Scientist: We have a nanobody and its target, a DUF4287 domain-containing protein from the Terrabacteria group. How does the starting design sit?
Target: MAKSKAGSRSIKEETVKAKTGKGWDEWFSILDQWDVKEQGHTKTAAYLRSQYALSPWWSQAVTARYEWEHGLKQAESD
Starting nanobody: QVQLVESGGGLVQTGDSLRLSCAASGRTSKNIPEGWFRQAPGKERELVAAIDSYYGETYYADFAKGRFTISRDNAKNMLYLRMSSLKPEDTAVYYCAATGMTRTGGGVGLEIYWGQGTQVTVSS

Predicted complex (target, then binder):
Amino acid sequence: MAKSKAGSRSIKEETVKAKTGKGWDEWFSILDQWDVKEQGHTKTAAYLRSQYALSPWWSQAVTARYEWEHGLKQAESD
Amino acid sequence: QVQLVESGGGLVQTGDSLRLSCAASGRTSKNIPEGWFRQAPGKERELVAAIDSYYGETYYADFAKGRFTISRDNAKNMLYLRMSSLKPEDTAVYYCAATGMTRTGGGVGLEIYWGQGTQVTVSS
Repeated sequence: MAKSKAGSRSIKEETVKAKTGKGWDEWFSILDQWDVKEQGHTKTAAYLRSQYALSPWWSQAVTARYEWEHGLKQAESD
Repeated sequence: QVQLVESGGGLVQTGDSLRLSCAASGRTSKNIPEGWFRQAPGKERELVAAIDSYYGETYYADFAKGRFTISRDNAKNMLYLRMSSLKPEDTAVYYCAATGMTRTGGGVGLEIYWGQGTQVTVSS
């Protein structure tokens, strides 16, 4: 049977870089310094909007991707 | 795959209200973010409103503030956009969009899904 693969069926590094100016590794490095666990989702998205001028859509997407990759959210469905 | 189908568009007069609906089907984790975009002829697709239904946050483009309301019915898996005080400038094809997250062996995949669009035309 087919098995899943990590990562890249969706928003590729090239896409996020084109739309936001930075790739996923760079965004994750920024958010590592921010302490997303302590600050929480809402403050993190606001930080990205205010300090990095991300659109509302991308500030949510980047924050959510970080949280899922770092175990700060639980996947509830299969 | 997630499939999104917009409905509720049509021809209305300046000052009218209109509600758009987006039905989602298919398997996905949670959709963060979800939103509405629009595209007028010859223009780029632009964000209208976004919602993070998991955290309850909503966001609006400047042209939508005070006139448009995004909402979600989690039980029906429906996303709505209520538009009031419509202007000719709001004429566009409106698309719903959702992200889906899937857990894979090496991490979390993030996908964006788009609907086919519904036309809103506001006459003067």

Colleague: The prediction finds no convincing placement for it. All structures and binding outcomes here come from a computer model, not from measurement. Numbering runs sequentially along each chain, without an antibody scheme.

Scientist: Does the swap G107K, in CDR3, reduce the binder's affinity?

Colleague: No, predicted affinity stays about level. The binder has no reliable position with either glycine or lysine, so we keep the start.

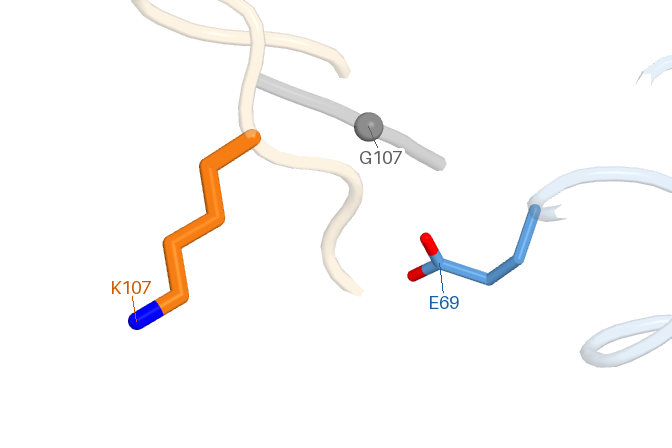
G107K near target Glu69, with old side chains gray, new ones orange and target residues blue. The close-ups each come from a single predicted structure, whose polar contacts are dashed; the discussion ignores those that don't recur across predictions.

Scientist: Is Y59S, in CDR2, beneficial, detrimental or neutral?

Colleague: Neutral, by prediction. Trading the aromatic ring for a small serine leaves the binder unplaced, and Tyr59 stays.

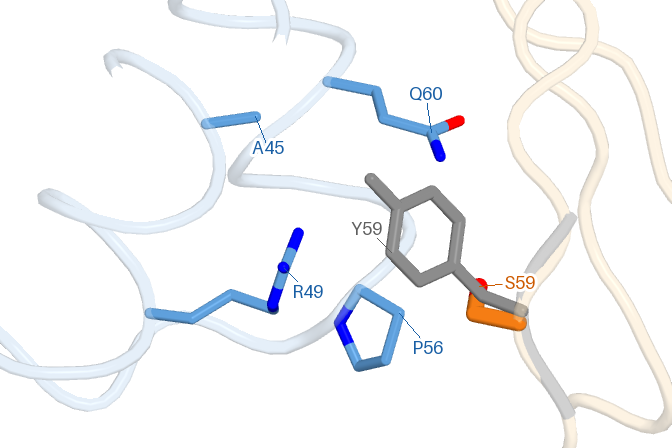
Y59S with target Ala45, Arg49, Pro56 and Gln60.

Scientist: Would E34H, in CDR1, make a stronger or weaker candidate?

Colleague: Weaker, the model suggests. Neither version docks convincingly, so contacts can't explain why. Glu34 stays.

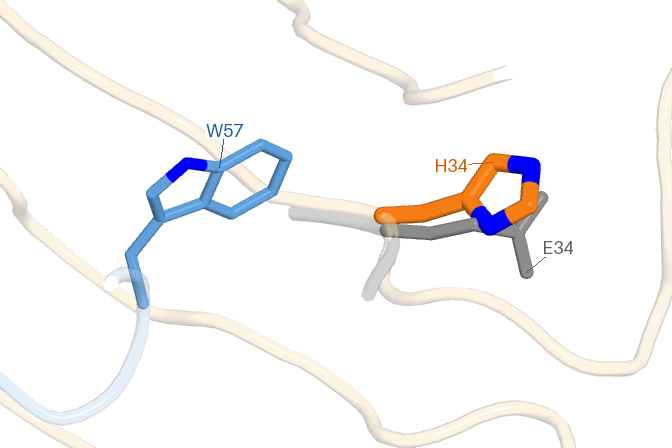
E34H with target Trp57.

Scientist: Does A98I, in CDR3, improve binding?

Colleague: No, it's predicted to be roughly neutral. The bulkier side chain brings no settled placement, and the start remains the running best.

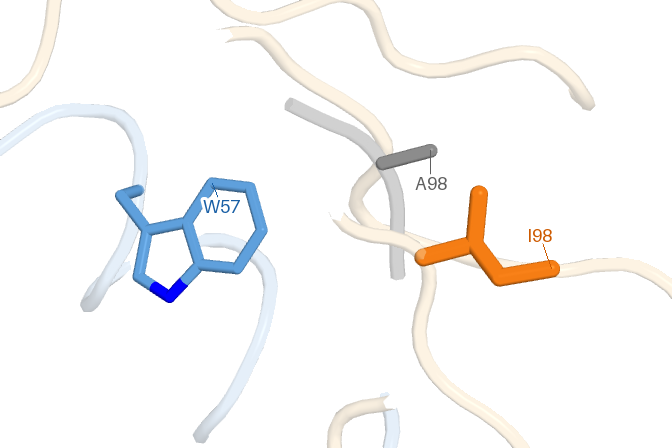
A98I with target Trp57.

Scientist: How does P33I/T99F/M101I/E111H alter the interaction?

Colleague: The predicted interaction is enhanced, and this becomes the running best. The binder now has a defined position. In CDR1, Ile33 rests against target Trp57 and Gln60. In CDR3, Phe99 nestles among target Ile11, Trp57, Trp58 and Ala61, Ile101 meets target Trp68, and His111 meets target Ser10. Nonpolar side chains plausibly suit this tryptophan-rich helical surface, but no single swap can take the credit.

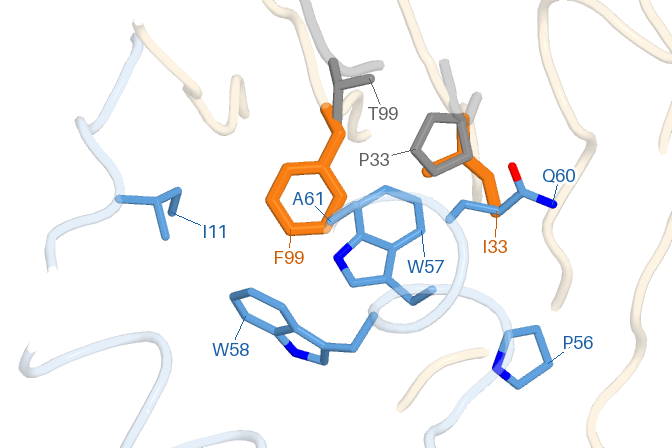
P33I and T99F with target Ile11, Pro56, Trp57, Trp58, Gln60 and Ala61.

Scientist: With F99M, does the binder hold on any differently?

Colleague: Yes, it's predicted to hold on far better, so Met99 carries forward. It keeps phenylalanine's contacts with target Ile11, Trp57 and Ala61, but not Trp58. Binder Tyr59 now reaches target Arg49 and Ile101 reaches target Ala64, while Ile32 leaves target Gln60. Perhaps a slim, flexible hydrophobic chain fits here better than a rigid ring, letting other parts of the binder settle.

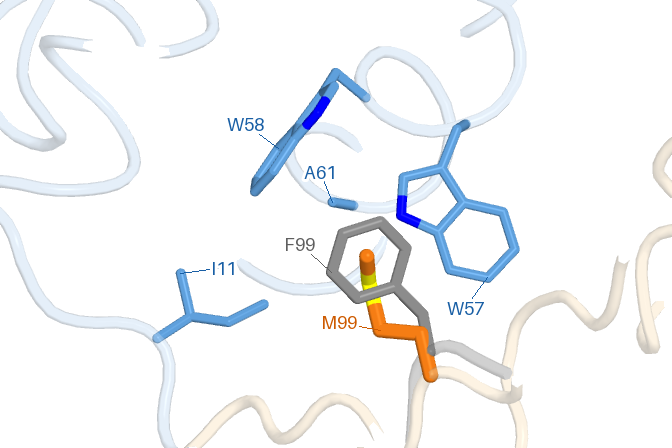
F99M with target Ile11, Trp57, Trp58 and Ala61.

Scientist: Does I101S reduce affinity?

Colleague: Yes, predicted affinity falls sharply. Serine still touches target Trp68 but loses Ala64. Binder Arg103 loses its hydrogen bond to the Trp68 backbone, Val108 leaves target Arg65, and Lys30 shifts from target Trp68 to Glu76. Isoleucine's nonpolar bulk probably braces this stretch of CDR3 against the helix, and we keep it.

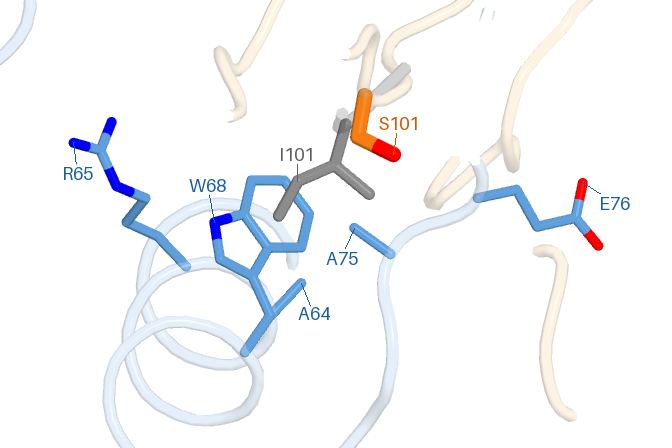
I101S with target Ala64, Arg65, Trp68, Ala75 and Glu76.

Scientist: Which label fits I101T?

Colleague: Strongly detrimental, in the model. Threonine also keeps target Trp68 and loses Ala64. Binder Lys30, Arg103 and Val108 lose the same contacts as before, though Ile32 regains target Gln60. Threonine branches like isoleucine, so branching alone seems insufficient without the size and hydrophobicity. Ile101 stays.

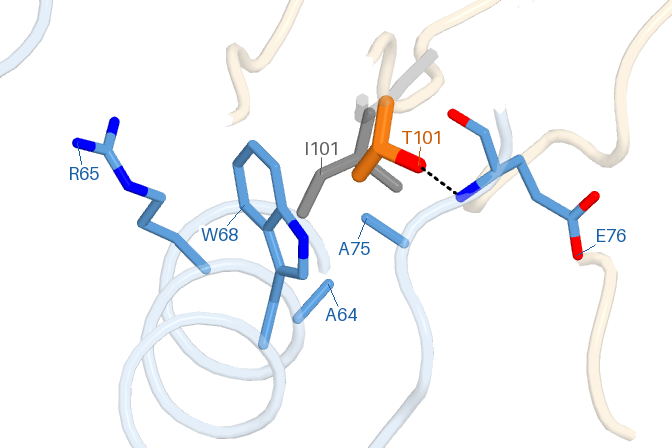
I101T with target Ala64, Arg65, Trp68, Ala75 and Glu76.

Scientist: Is S53W, in CDR2, a stronger or weaker candidate?

Colleague: Weaker, as predicted, so Ser53 stays. Neither residue makes lasting contact with the target, yet binder Tyr54 loses target His41 and framework Gln116 loses target Ala6. The large ring may disturb the fit indirectly.

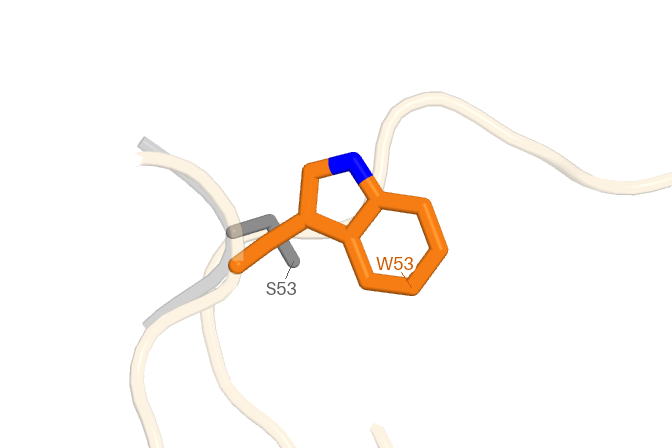
Close-up of S53W, with no target residue near enough to draw.

Scientist: Does I112E, in CDR3, improve binding?

Colleague: Yes, computed binding improves, giving a new running best. Glutamate preserves the backbone hydrogen bond with target Arg9 and the packing against Ile11, and adds a hydrogen bond to Trp57. Binder Met99 gains target Trp58, while Leu47 loses Trp57. Glutamate may suit this spot because its carbon stem can pack while its tip accepts a hydrogen bond, which isoleucine's side chain cannot.

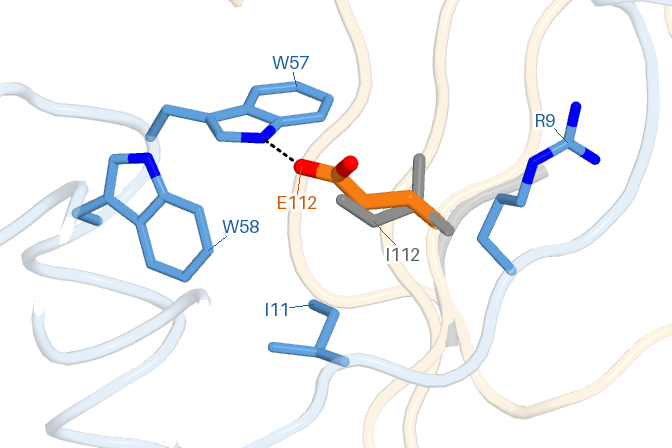
I112E with target Arg9, Ile11, Trp57 and Trp58.

Scientist: What does E34M do to the interaction?

Colleague: It leaves the modelled interaction essentially unaltered. Both side chains only graze target Trp57, and binder Lys30 loses target Trp68 at no evident cost. We keep Glu34.

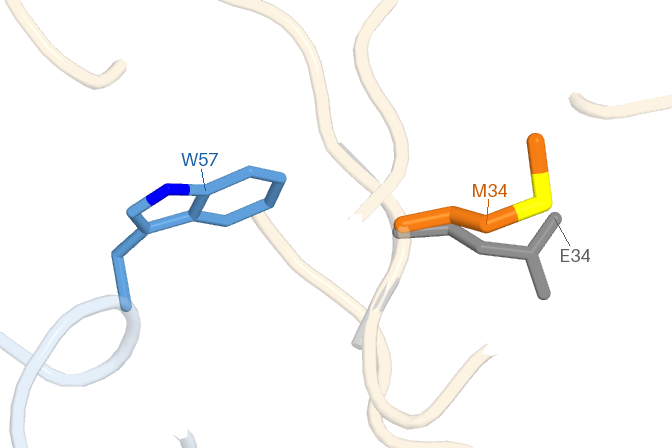
E34M with target Trp57.

Scientist: Does I33S/G35W/A97K/Y113I change the binder's hold?

Colleague: Yes, its predicted hold is far weaker, with no reliable placement left. In the running best, which we keep, Ile33 lies against target Trp57 and Gln60, Ala97 against Trp57 and Tyr113 against Ser8, while Gly35 skims Trp57. Lost packing, crowding or a buried charge around that tryptophan could each be responsible, but this step can't separate them.

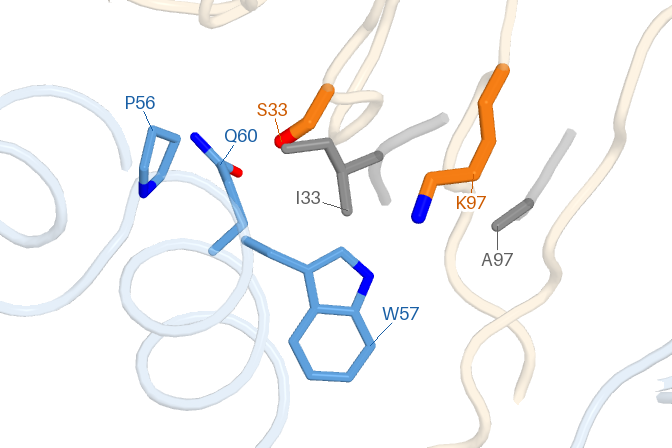
I33S and A97K with target Pro56, Trp57 and Gln60.

Scientist: Does Y55D, in CDR2, lower affinity?

Colleague: No, expected affinity is about the same. Tyrosine and aspartate each just brush target Thr42, so little seems to depend on this side chain. Tyr55 stays.

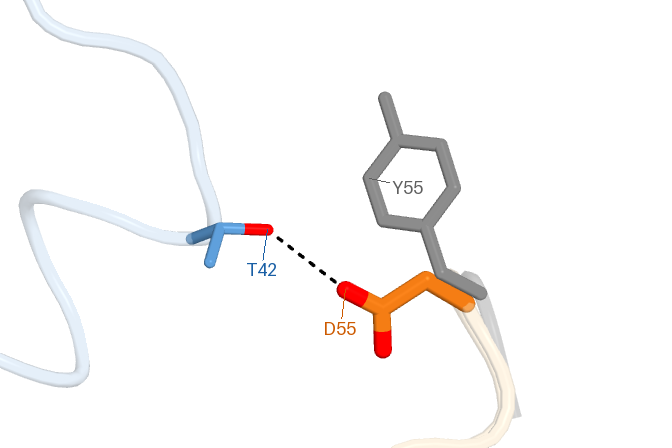
Y55D with target Thr42.

Scientist: How would you label G109E, in CDR3?

Colleague: Neutral, according to the prediction. Glycine has no persistent target contact, and glutamate makes only a glancing one with target Ser10. Binder Met99 loses target Trp58, apparently a dispensable contact. Gly109 stays.

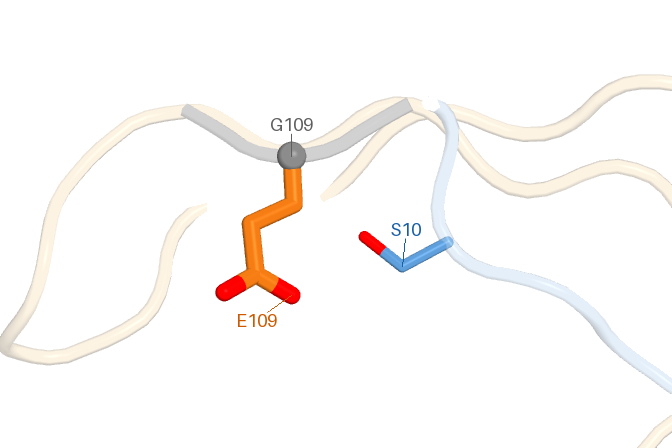
G109E with target Ser10.

Scientist: Would T104R, also in CDR3, be stronger or weaker?

Colleague: Neither; it's predicted to be about equivalent. Neither side chain engages the target consistently, so the added charge seems to find no steady partner. We keep Thr104.

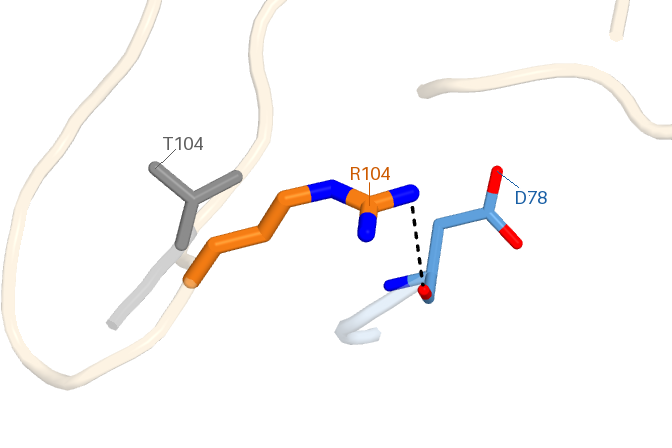
T104R with target Asp78.

Scientist: Does S53W/Y54R/E57Y/Y59T improve binding?

Colleague: No, predicted binding is much worse, and the running best stands. In CDR2, Trp53 again finds no partner. Position 54 trades target His41 for Lys73, and Thr59 keeps target Pro56 but loses Arg49, although Tyr57 leans on target Thr42, which glutamate only grazed. Binder His111 gains target Arg9, while Ile101 loses target Ala64. S53W is unfavorable alone and may contribute, as may removing the two tyrosines.

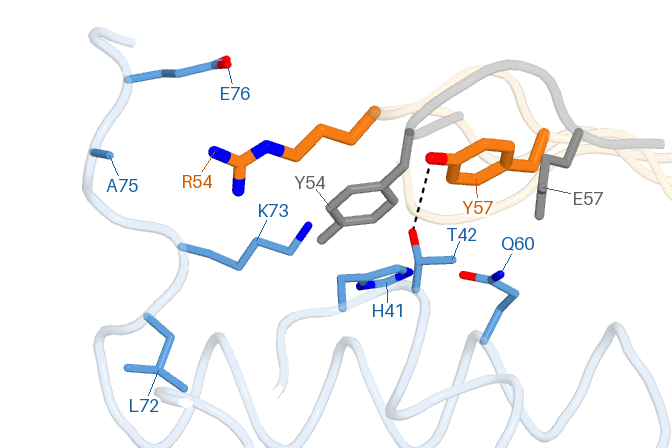
Y54R and E57Y with target His41, Thr42, Gln60, Leu72, Lys73, Ala75 and Glu76.

Scientist: How does E112D affect the interaction?

Colleague: The computed interaction is about as strong as before. Aspartate keeps the backbone bond to target Arg9 and the packing on Ile11, but exchanges the Trp57 hydrogen bond for a salt bridge with Arg9. Either acid seems able to find a polar partner here. Glu112 stays.

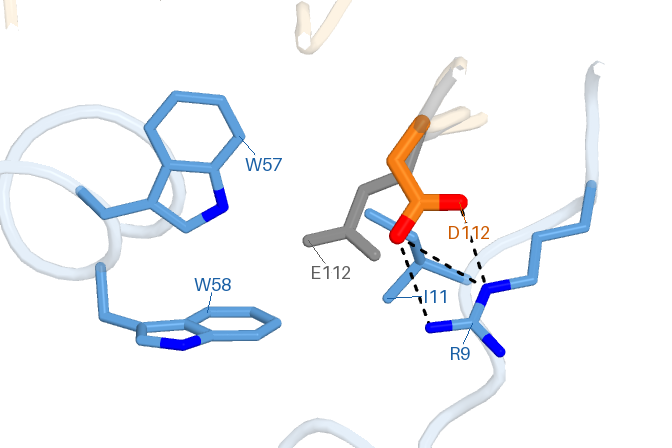
E112D with target Arg9, Ile11, Trp57 and Trp58.

Scientist: Which design is best overall?

Colleague: The one carrying P33I/T99M/M101I/E111H/I112E relative to the start. Its predicted binding is far better, and its modelled interface is confident.
Final nanobody: QVQLVESGGGLVQTGDSLRLSCAASGRTSKNIIEGWFRQAPGKERELVAAIDSYYGETYYADFAKGRFTISRDNAKNMLYLRMSSLKPEDTAVYYCAAMGITRTGGGVGLHEYWGQGTQVTVSS

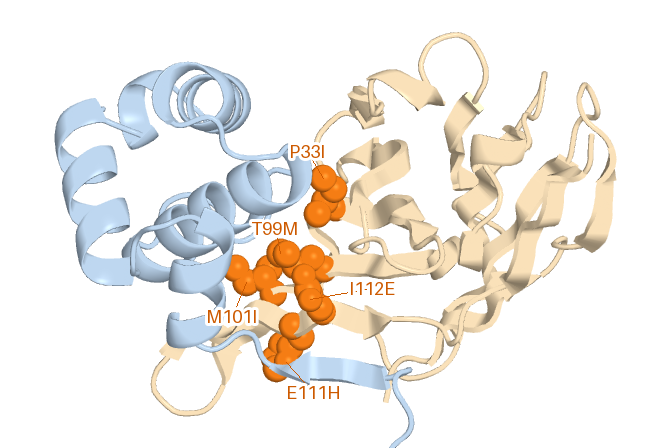
The final complex, with the target pale blue, the binder pale orange and side chains that differ from the start as orange spheres.

Scientist: So what does this target want from a binder?

Colleague: The predictions favor nonpolar packing against its helices, alongside backbone pairing with its N-terminal stretch. Binder Leu110, Glu112 and Trp114 make backbone hydrogen bonds with target Ile11, Arg9 and Gly7 respectively, and His111 hydrogen-bonds to target Ser10. Binder Ile33, Phe37, Ala97 and Met99 gather around target Trp57, while Tyr54 and Tyr59 reach target His41 and Arg49.

The clearest predicted preferences in the binder are for flexible methionine over phenylalanine at 99, hydrophobic isoleucine at 101 against target Ala64 and Trp68, and an acidic side chain at 112. Positions 55, 104 and 109 tolerate the charges tried, without gain. The predictions argue against small polar residues at 101, tryptophan at 53, and the combined swaps tried around target Trp57 and across CDR2.